Student: The target is a Cache domain-containing protein from a Rhodocyclaceae bacterium.

Target sequence: MSTWKTLAIAATLGLSALSATAGQMQPQKDAQGFSVYRSAPGKADQLLDRAIEYMQDNSTERAFAAFNNQAGSFHDNDLYVFVVGINDGVMHAYGGAPEAIVGENVLELKDAAGKPIVQAMLETLKREEQGQVDYVWLNRVTNKVEPKTTVVRRVGDYMVGVGYYTLGH

Starting binder: EKYFRRFERVFPRFLEDPDDEEEYDEEAEELIEEFEENKEEFRKEFGGNFYLVAEAISLLRKMLEERR

Backbone model:
């Protein structure tokens, strides 16, 4: 694997902006004071809790359909739910862009910096029921690759996660 | 490397200024179509970054639809 190709992908998708944001643009805020670009970490935590409760109260089929519904209650601007099968590595739900990734084996998935993020997430869950991974990912609201923190939890045979972008926090 | 060059040409202009001139819309549409028709070749060329590229293609499609 060539590191220059990884760097070229990162540059193409805007990753180089990681160093520039502290003094650049203040995020727009909604009427409640939340950023329209990057939700607060507490909102991500609440969405993850709600998603897990929904999985416990419904069939997996219904839960995954709800998480994949970008017009539904599990998609909130930059927040969405994803689900990976712990034993098979398959993406079962991905509220960001379901058509792009759902159904794929994502064990070899890398972020723009070359980090194998799904493997890192699964590794955190070997000892704990909840883990956290930092990486870089495309922010569909800003159209840029940005630093992201994702909390994942084990629910049966599934890893369920919600991430939040950290620029401006 | 065939798709890498097209990726490098198309995305920065859309990501920097998504309201930019329509002259790049045709190239973006062609890239999207080629991605959908040649996913295995994209997987080979991009390796583990294929999923980030797939995400970017999805975003590109969304941006083009919003311009209409």
């Amino acid at each position: 694997m060539s590191t220059w190709k990884t760097l070229a992908i990162a540059a193409t998708l805007g990753l180089s902006a990681l160093s520039a944001t502290a003094g650049q643009m203040q995020p727009q805020k909604d009427a409640q004071g939340f950023s329209v670009y990057r939700s607060a970490p507490g909102k991500a935590d609440q969405l993850l809790d709600r998603a897990i409760e929904y999985m416990q109260d419904n069939s997996t089929e219904r839960a995954f359909a709800a998480f994949n519904n970008q017009a539904g209650s599990f998609h909130d601007n930059d927040l969405y739910v994803f689900v990976v099968g712990i034993n098979d590595g398959v993406m079962h739900a991905y509220g960001g862009a379901p058509e792009a990734i759902v159904g794929e084996n994502v064990l070899e998935l890398k972020d723009a910096a070359g980090k194998p993020i799904v493997q890192a997430m699964l590794e955190t869950l070997k000892r704990e029921e909840q883990g956290q991974v930092d990486y870089v990912w495309l922010n569909r609201v800003t159209n840029k690759v940005e630093p992201k923190t994702t909390v994942v939890r084990r629910v049966g045979d599934y890893m369920v996660g919600v991430g939040y972008y950290t620029l401006g926090h | 490397e065939k798709y890498f060059r097209r990726f490098e040409r198309v995305f920065p202009r859309f990501l920097e200024d998504p309201d930019d001139e329509e002259e790049y819309d045709e190239e973006a549409e062609e890239l999207i179509e080629e991605f959908e028709e040649n996913k295995e070749e994209f997987r080979k060329e991009f390796g583990g970054n294929f999923y980030l590229v797939a995400e970017a293609i999805s975003l590109l499609r969304k941006m083009l639809e919003e311009r209409r």

Tutor: All structures and outcomes here are computed rather than measured, with each effect judged by comparing how predicted interfaces score.

Student: The first step is L15->S/G48->D/L59->E. What happens?

Tutor: The binder's L15 touches target L13 and N143, G48 bonds backbone to backbone with target K110, and L59 meets target L138, R140 and N143. The variant is far inferior by the score. No reliable pose emerges, and no single substitution can be blamed.

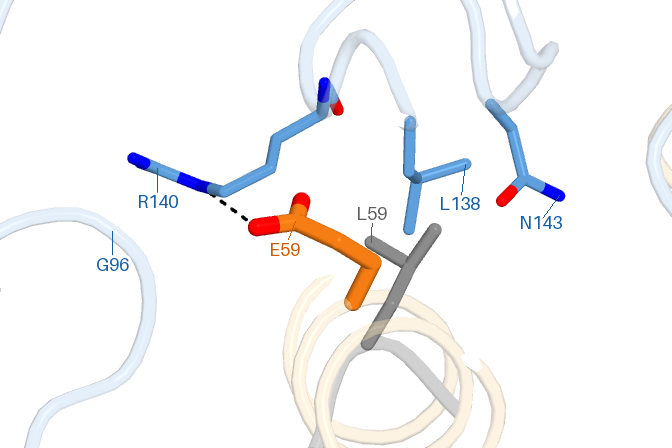
L59->E near target L138, R140 and N143, with the old side chain gray, the new one orange and target residues blue. Only one of the repeated predictions is pictured each time, with dashes for its possible hydrogen bonds; some don't hold up in repeat predictions, and the text doesn't count them.

Student: What about Y51->L/E55->A/L59->G?

Tutor: Like L59, both other positions lie in helix 4. Y51 rests against target I101, E104, V106 and L109, while E55 bonds to target Y94 and R140. A much weaker binder is expected. Its placement is uncertain; shrinking these side chains together may remove too much surface.

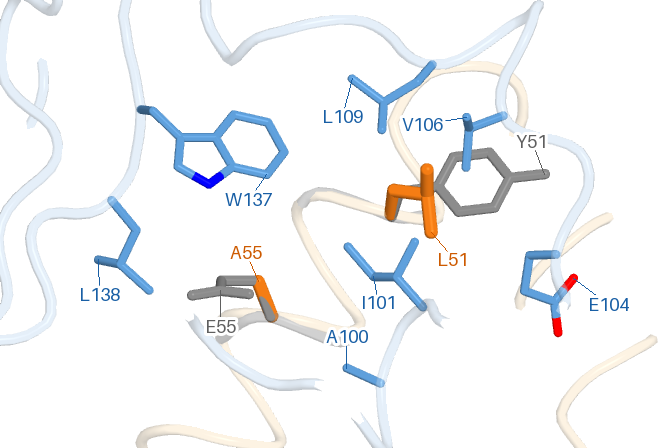
Y51->L/E55->A overlaid on the parent's pose, near target I101, E104 and L138.

Student: And N49->D alone?

Tutor: N49, early in helix 4, touches target I9 and hydrogen-bonds to the target's D111 backbone. By the score, this is far inferior. There is no dependable pose, but aspartate cannot donate the amide's hydrogen bond, and its charge may repel D111.

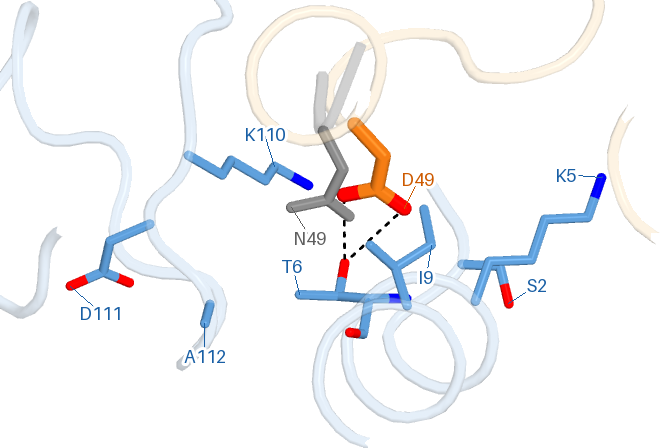
N49->D near target I9, K110 and D111.

Student: How does L52->I/L59->P fare?

Tutor: L52 nestles against target L13, A112 and W137, with L59 farther along the helix. The pair is expected to give a much weaker binder. The docking is unresolved. Proline may distort helix 4, though isoleucine could contribute.

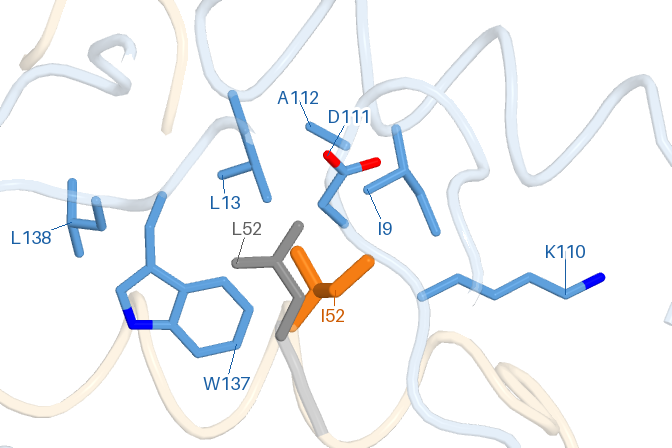
L52->I near target L13, A112 and W137.

Student: What about F7->A/P12->L/E55->Q?

Tutor: In helix 1, F7 contacts target I9, T12 and L13, and P12 also meets T12. E55 forms a salt bridge with target R140. The result is far inferior by the score, with no trustworthy pose to explain why.

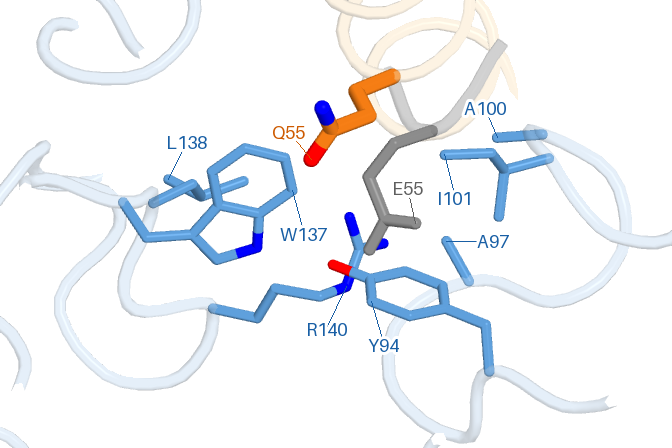
E55->Q near target Y94, L138 and R140.

Student: And F7->M/L59->D?

Tutor: Both old residues touch target leucines, L13 and L138 respectively. A much weaker binder is expected. The new contacts are uncertain, though losing nonpolar surface at both sites is a plausible cause.

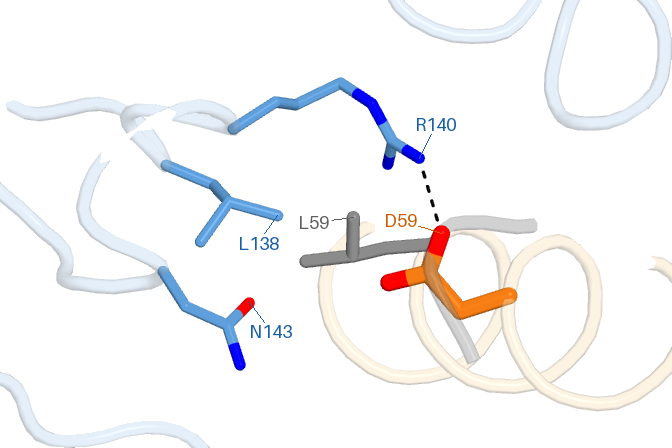
L59->D near target L138, R140 and N143.

Student: What does F4->W/F7->L do?

Tutor: F4 lies against target K5, A8 and I9, beside F7's patch. This variant is far inferior by the score. It lacks a credible pose; since both replacements are hydrophobic, shape may matter here.

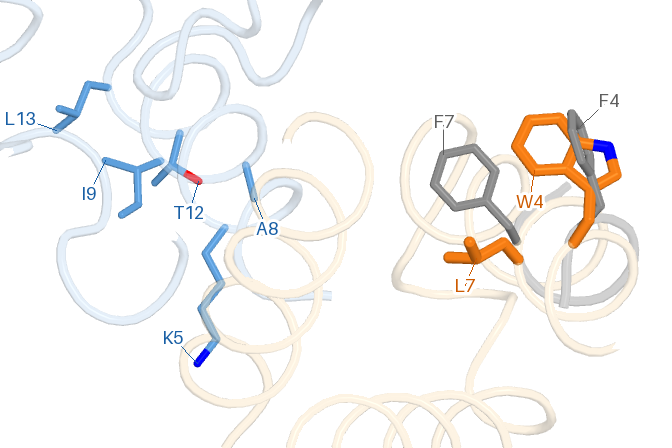
F4->W/F7->L near target K5, I9 and L13.

Student: And E1->Q/A56->E?

Tutor: The binder's E1 pairs with target K5, while A56 in helix 4 grazes target L13 and L138. It is expected to be a much weaker binder. No pose is convincing. Losing the salt bridge or pushing a charge toward leucines could each hurt. The starting design remains the parent.

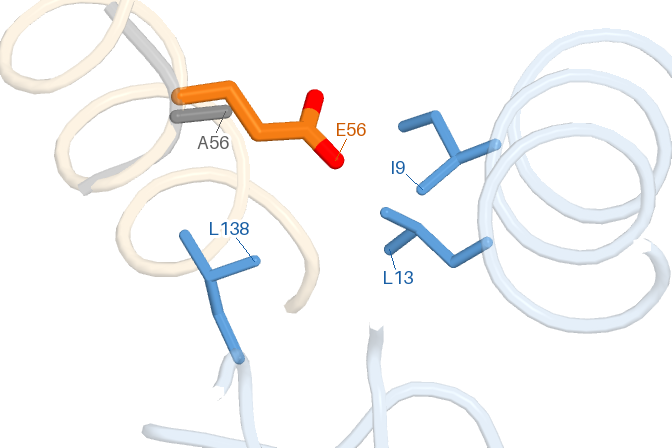
A56->E near target I9, L13 and L138.

Student: What about E55->V alone?

Tutor: E55 hydrogen-bonds to target Y94, touches L138 and pairs with R140. The variant is superior by the score and becomes the parent. Valine sits against target Y94 and I101, although binder S58 and L59 lose contacts with R140. This partly nonpolar site probably suits a compact hydrophobe better than a charge.

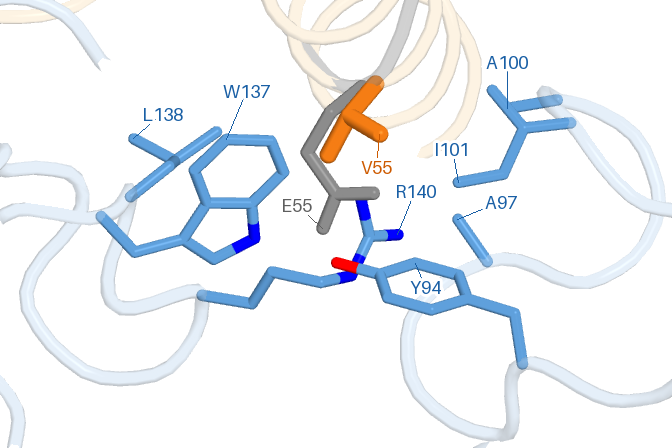
E55->V near target Y94, I101 and R140.

Student: How about L15->Q/D17->N/L52->F?

Tutor: L15 now touches target N143, loop residue D17 has no lasting contact, and L52 meets target L13, A112 and W137. The two designs are about level by the score, so the parent stays. Q15 hydrogen-bonds with target L13, N143 and K144, and F52 adds target L138 and V145. These extra contacts bring no evident benefit.

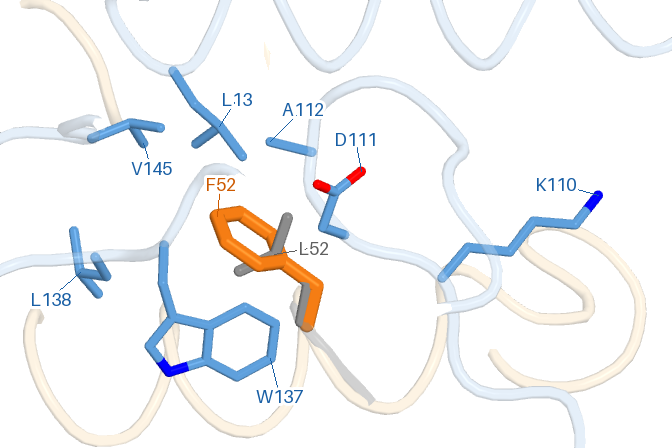
L52->F near target W137, L138 and V145.

Student: And L52->F by itself?

Tutor: L52 starts with those same partners. A much weaker binder is expected, and the substitution is dropped. The ring keeps them and adds target V145, while binder F7 loses target T12. The contacts don't explain so large a fall, but the previous step suggests that Q15, N17 or both offset phenylalanine's cost.

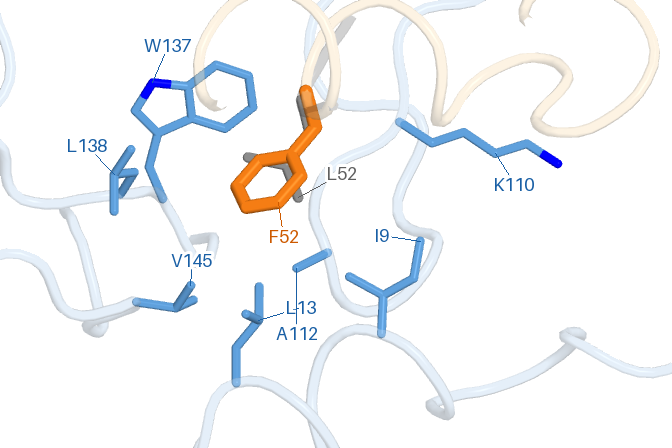
L52->F near target L13, A112 and W137.

Student: What comes of N49->Q/L59->E?

Tutor: N49 touches target M1 and I9 and bonds to the D111 backbone; L59 meets target L138 and N143. This is expected to be a stronger binder, and both substitutions carry forward. Q49 adds target T6, K110 and a hydrogen bond to the A112 backbone, while E59 lies against target R140 and N143. The longer amide may reach the loop better, and glutamate may complement arginine, but their effects aren't separated.

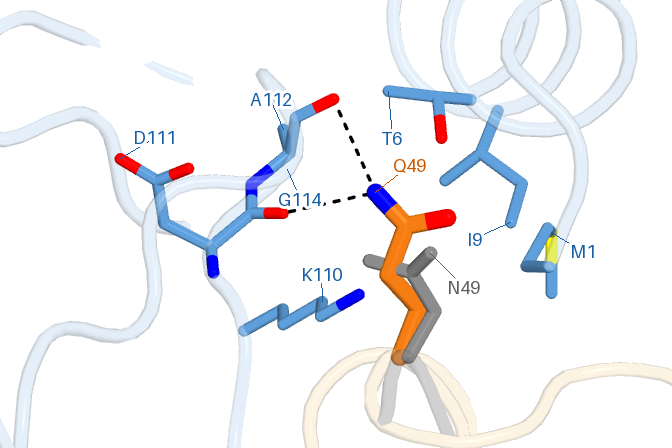
N49->Q near target K110, D111 and A112.

Student: And F7->L alone?

Tutor: In this parent, F7 touches target T12 and L13. The variant is inferior by the score and is set aside. Leucine holds no consistent contact, perhaps because it lacks the ring's reach, though binder F4 and F11 gain partners.

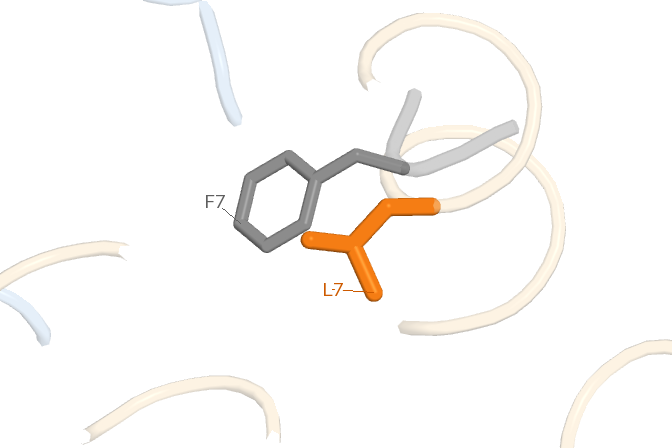
F7->L with the parent overlaid on the new pose and no target residue close enough to draw.

Student: What about P12->N/L15->Q/S58->V?

Tutor: P12 meets target T12, L15 meets target N143, and S58 in helix 4 just brushes target A97 and A100. Superior by the score, this becomes the parent. V58 settles against target A97, E99 and A100, and binder Y51 gains a hydrogen bond to target E104. N12 and Q15 make only glancing contact, so valine's fit is a plausible reason, though it isn't isolated.

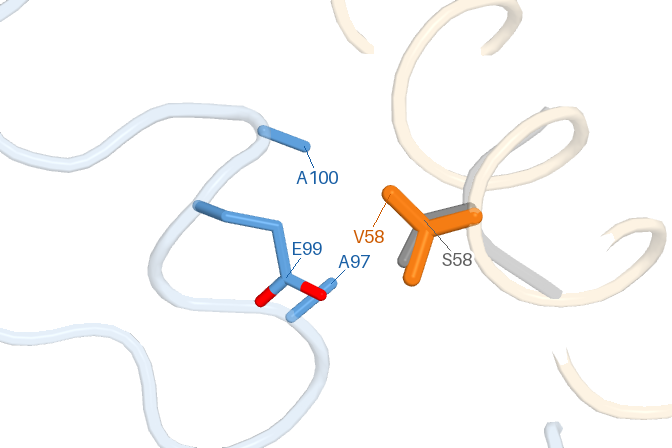
S58->V near target A97, E99 and A100.

Student: And E8->I/Q15->L?

Tutor: In helix 1, E8 touches target T12, while Q15 skims target N143 and K144. Expected binding is essentially unchanged, and the parent stays. I8 makes no lasting contact and L15 only grazes N143, suggesting neither position contributes much in this design.

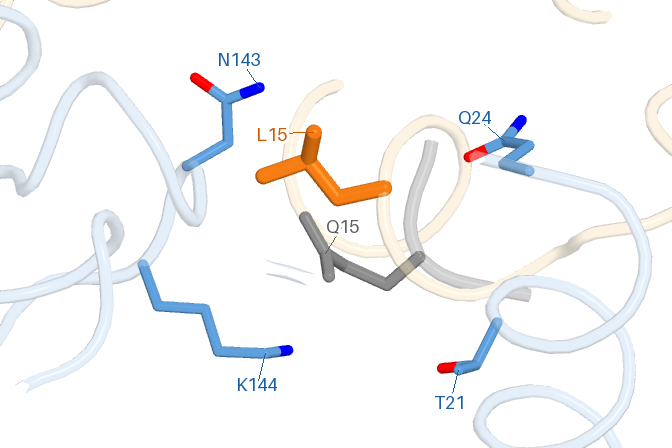
Q15->L near target N143 and K144.

Student: How does D17->N/L52->F/M63->Y do?

Tutor: D17 has no regular partner, L52 meets target L13, A112 and W137, and M63 in helix 4 touches target N143. A stronger binder is expected, making this the parent. F52 contacts target A112, W137 and V145, while N17 and Y63 lightly brush the region around target N143. Binder F11 gains target L138 and V145 as F7 loses its contacts. Phenylalanine again fares acceptably alongside Q15 and N17, so its value probably depends on context.

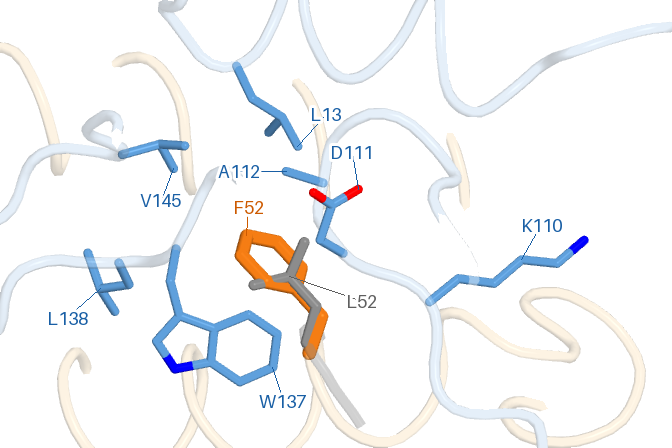
L52->F near target A112, W137 and V145.

Student: What about Q15->R/Y51->S/K62->T?

Tutor: Q15 now hydrogen-bonds with target K144 and V145, Y51 engages target I101 and E104, and K62 in helix 4 grazes target Q70, G96 and E99. The variant is far inferior by the score and is discarded. R15 merely touches K144, S51 keeps only I101, T62 has no stable contact, and binder F11 loses L138 and V145. Lost hydrogen bonds and aromatic packing may share the blame.

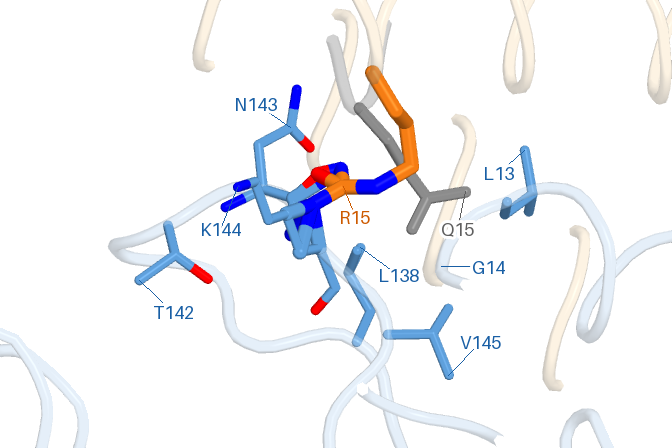
Q15->R near target N143, K144 and V145.

Student: Which design is best overall?

Tutor: The one carrying P12->N/L15->Q/D17->N/N49->Q/L52->F/E55->V/S58->V/L59->E/M63->Y. It is far superior to the start by the score, with a confidently predicted interface.

Its sequence: EKYFRRFERVFNRFQENPDDEEEYDEEAEELIEEFEENKEEFRKEFGGQFYFVAVAIVELRKYLEERR

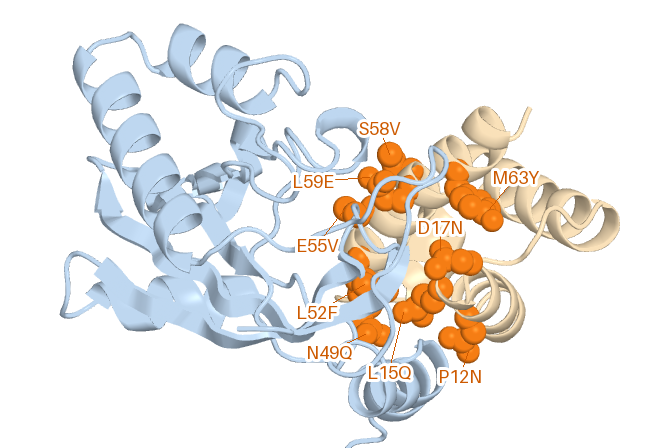
The whole final complex, with the target pale blue, the binder pale orange and side chains that differ from the start as orange spheres.

Student: So what does this target want from a binder?

Tutor: The predictions favor an interface built mainly on helix 4. That means a neutral amide at 49 for the target's D111 and A112 backbone, tyrosine at 51 for target I101 and E104, and compact hydrophobes at 55 and 58 for target Y94, A97 and A100. Only valine at 55 shows its benefit in isolation. A hydrophobe at 52 covers target W137, and glutamate is accepted at 59 beside target R140, at least with Q49 and V55.

Around that core, binder F11 and Q15 engage target L138, K144 and V145, G48 bonds to the target's K110 backbone, and E1 and R43 pair with target K5 and E104 respectively.

The predictions disfavor aspartate at 49, leucine at 7, and phenylalanine at 52 without accompanying substitutions. Proline or glycine within helix 4, a charge at 56 and a smaller residue at 51 also look risky, though that evidence comes only from combined substitutions.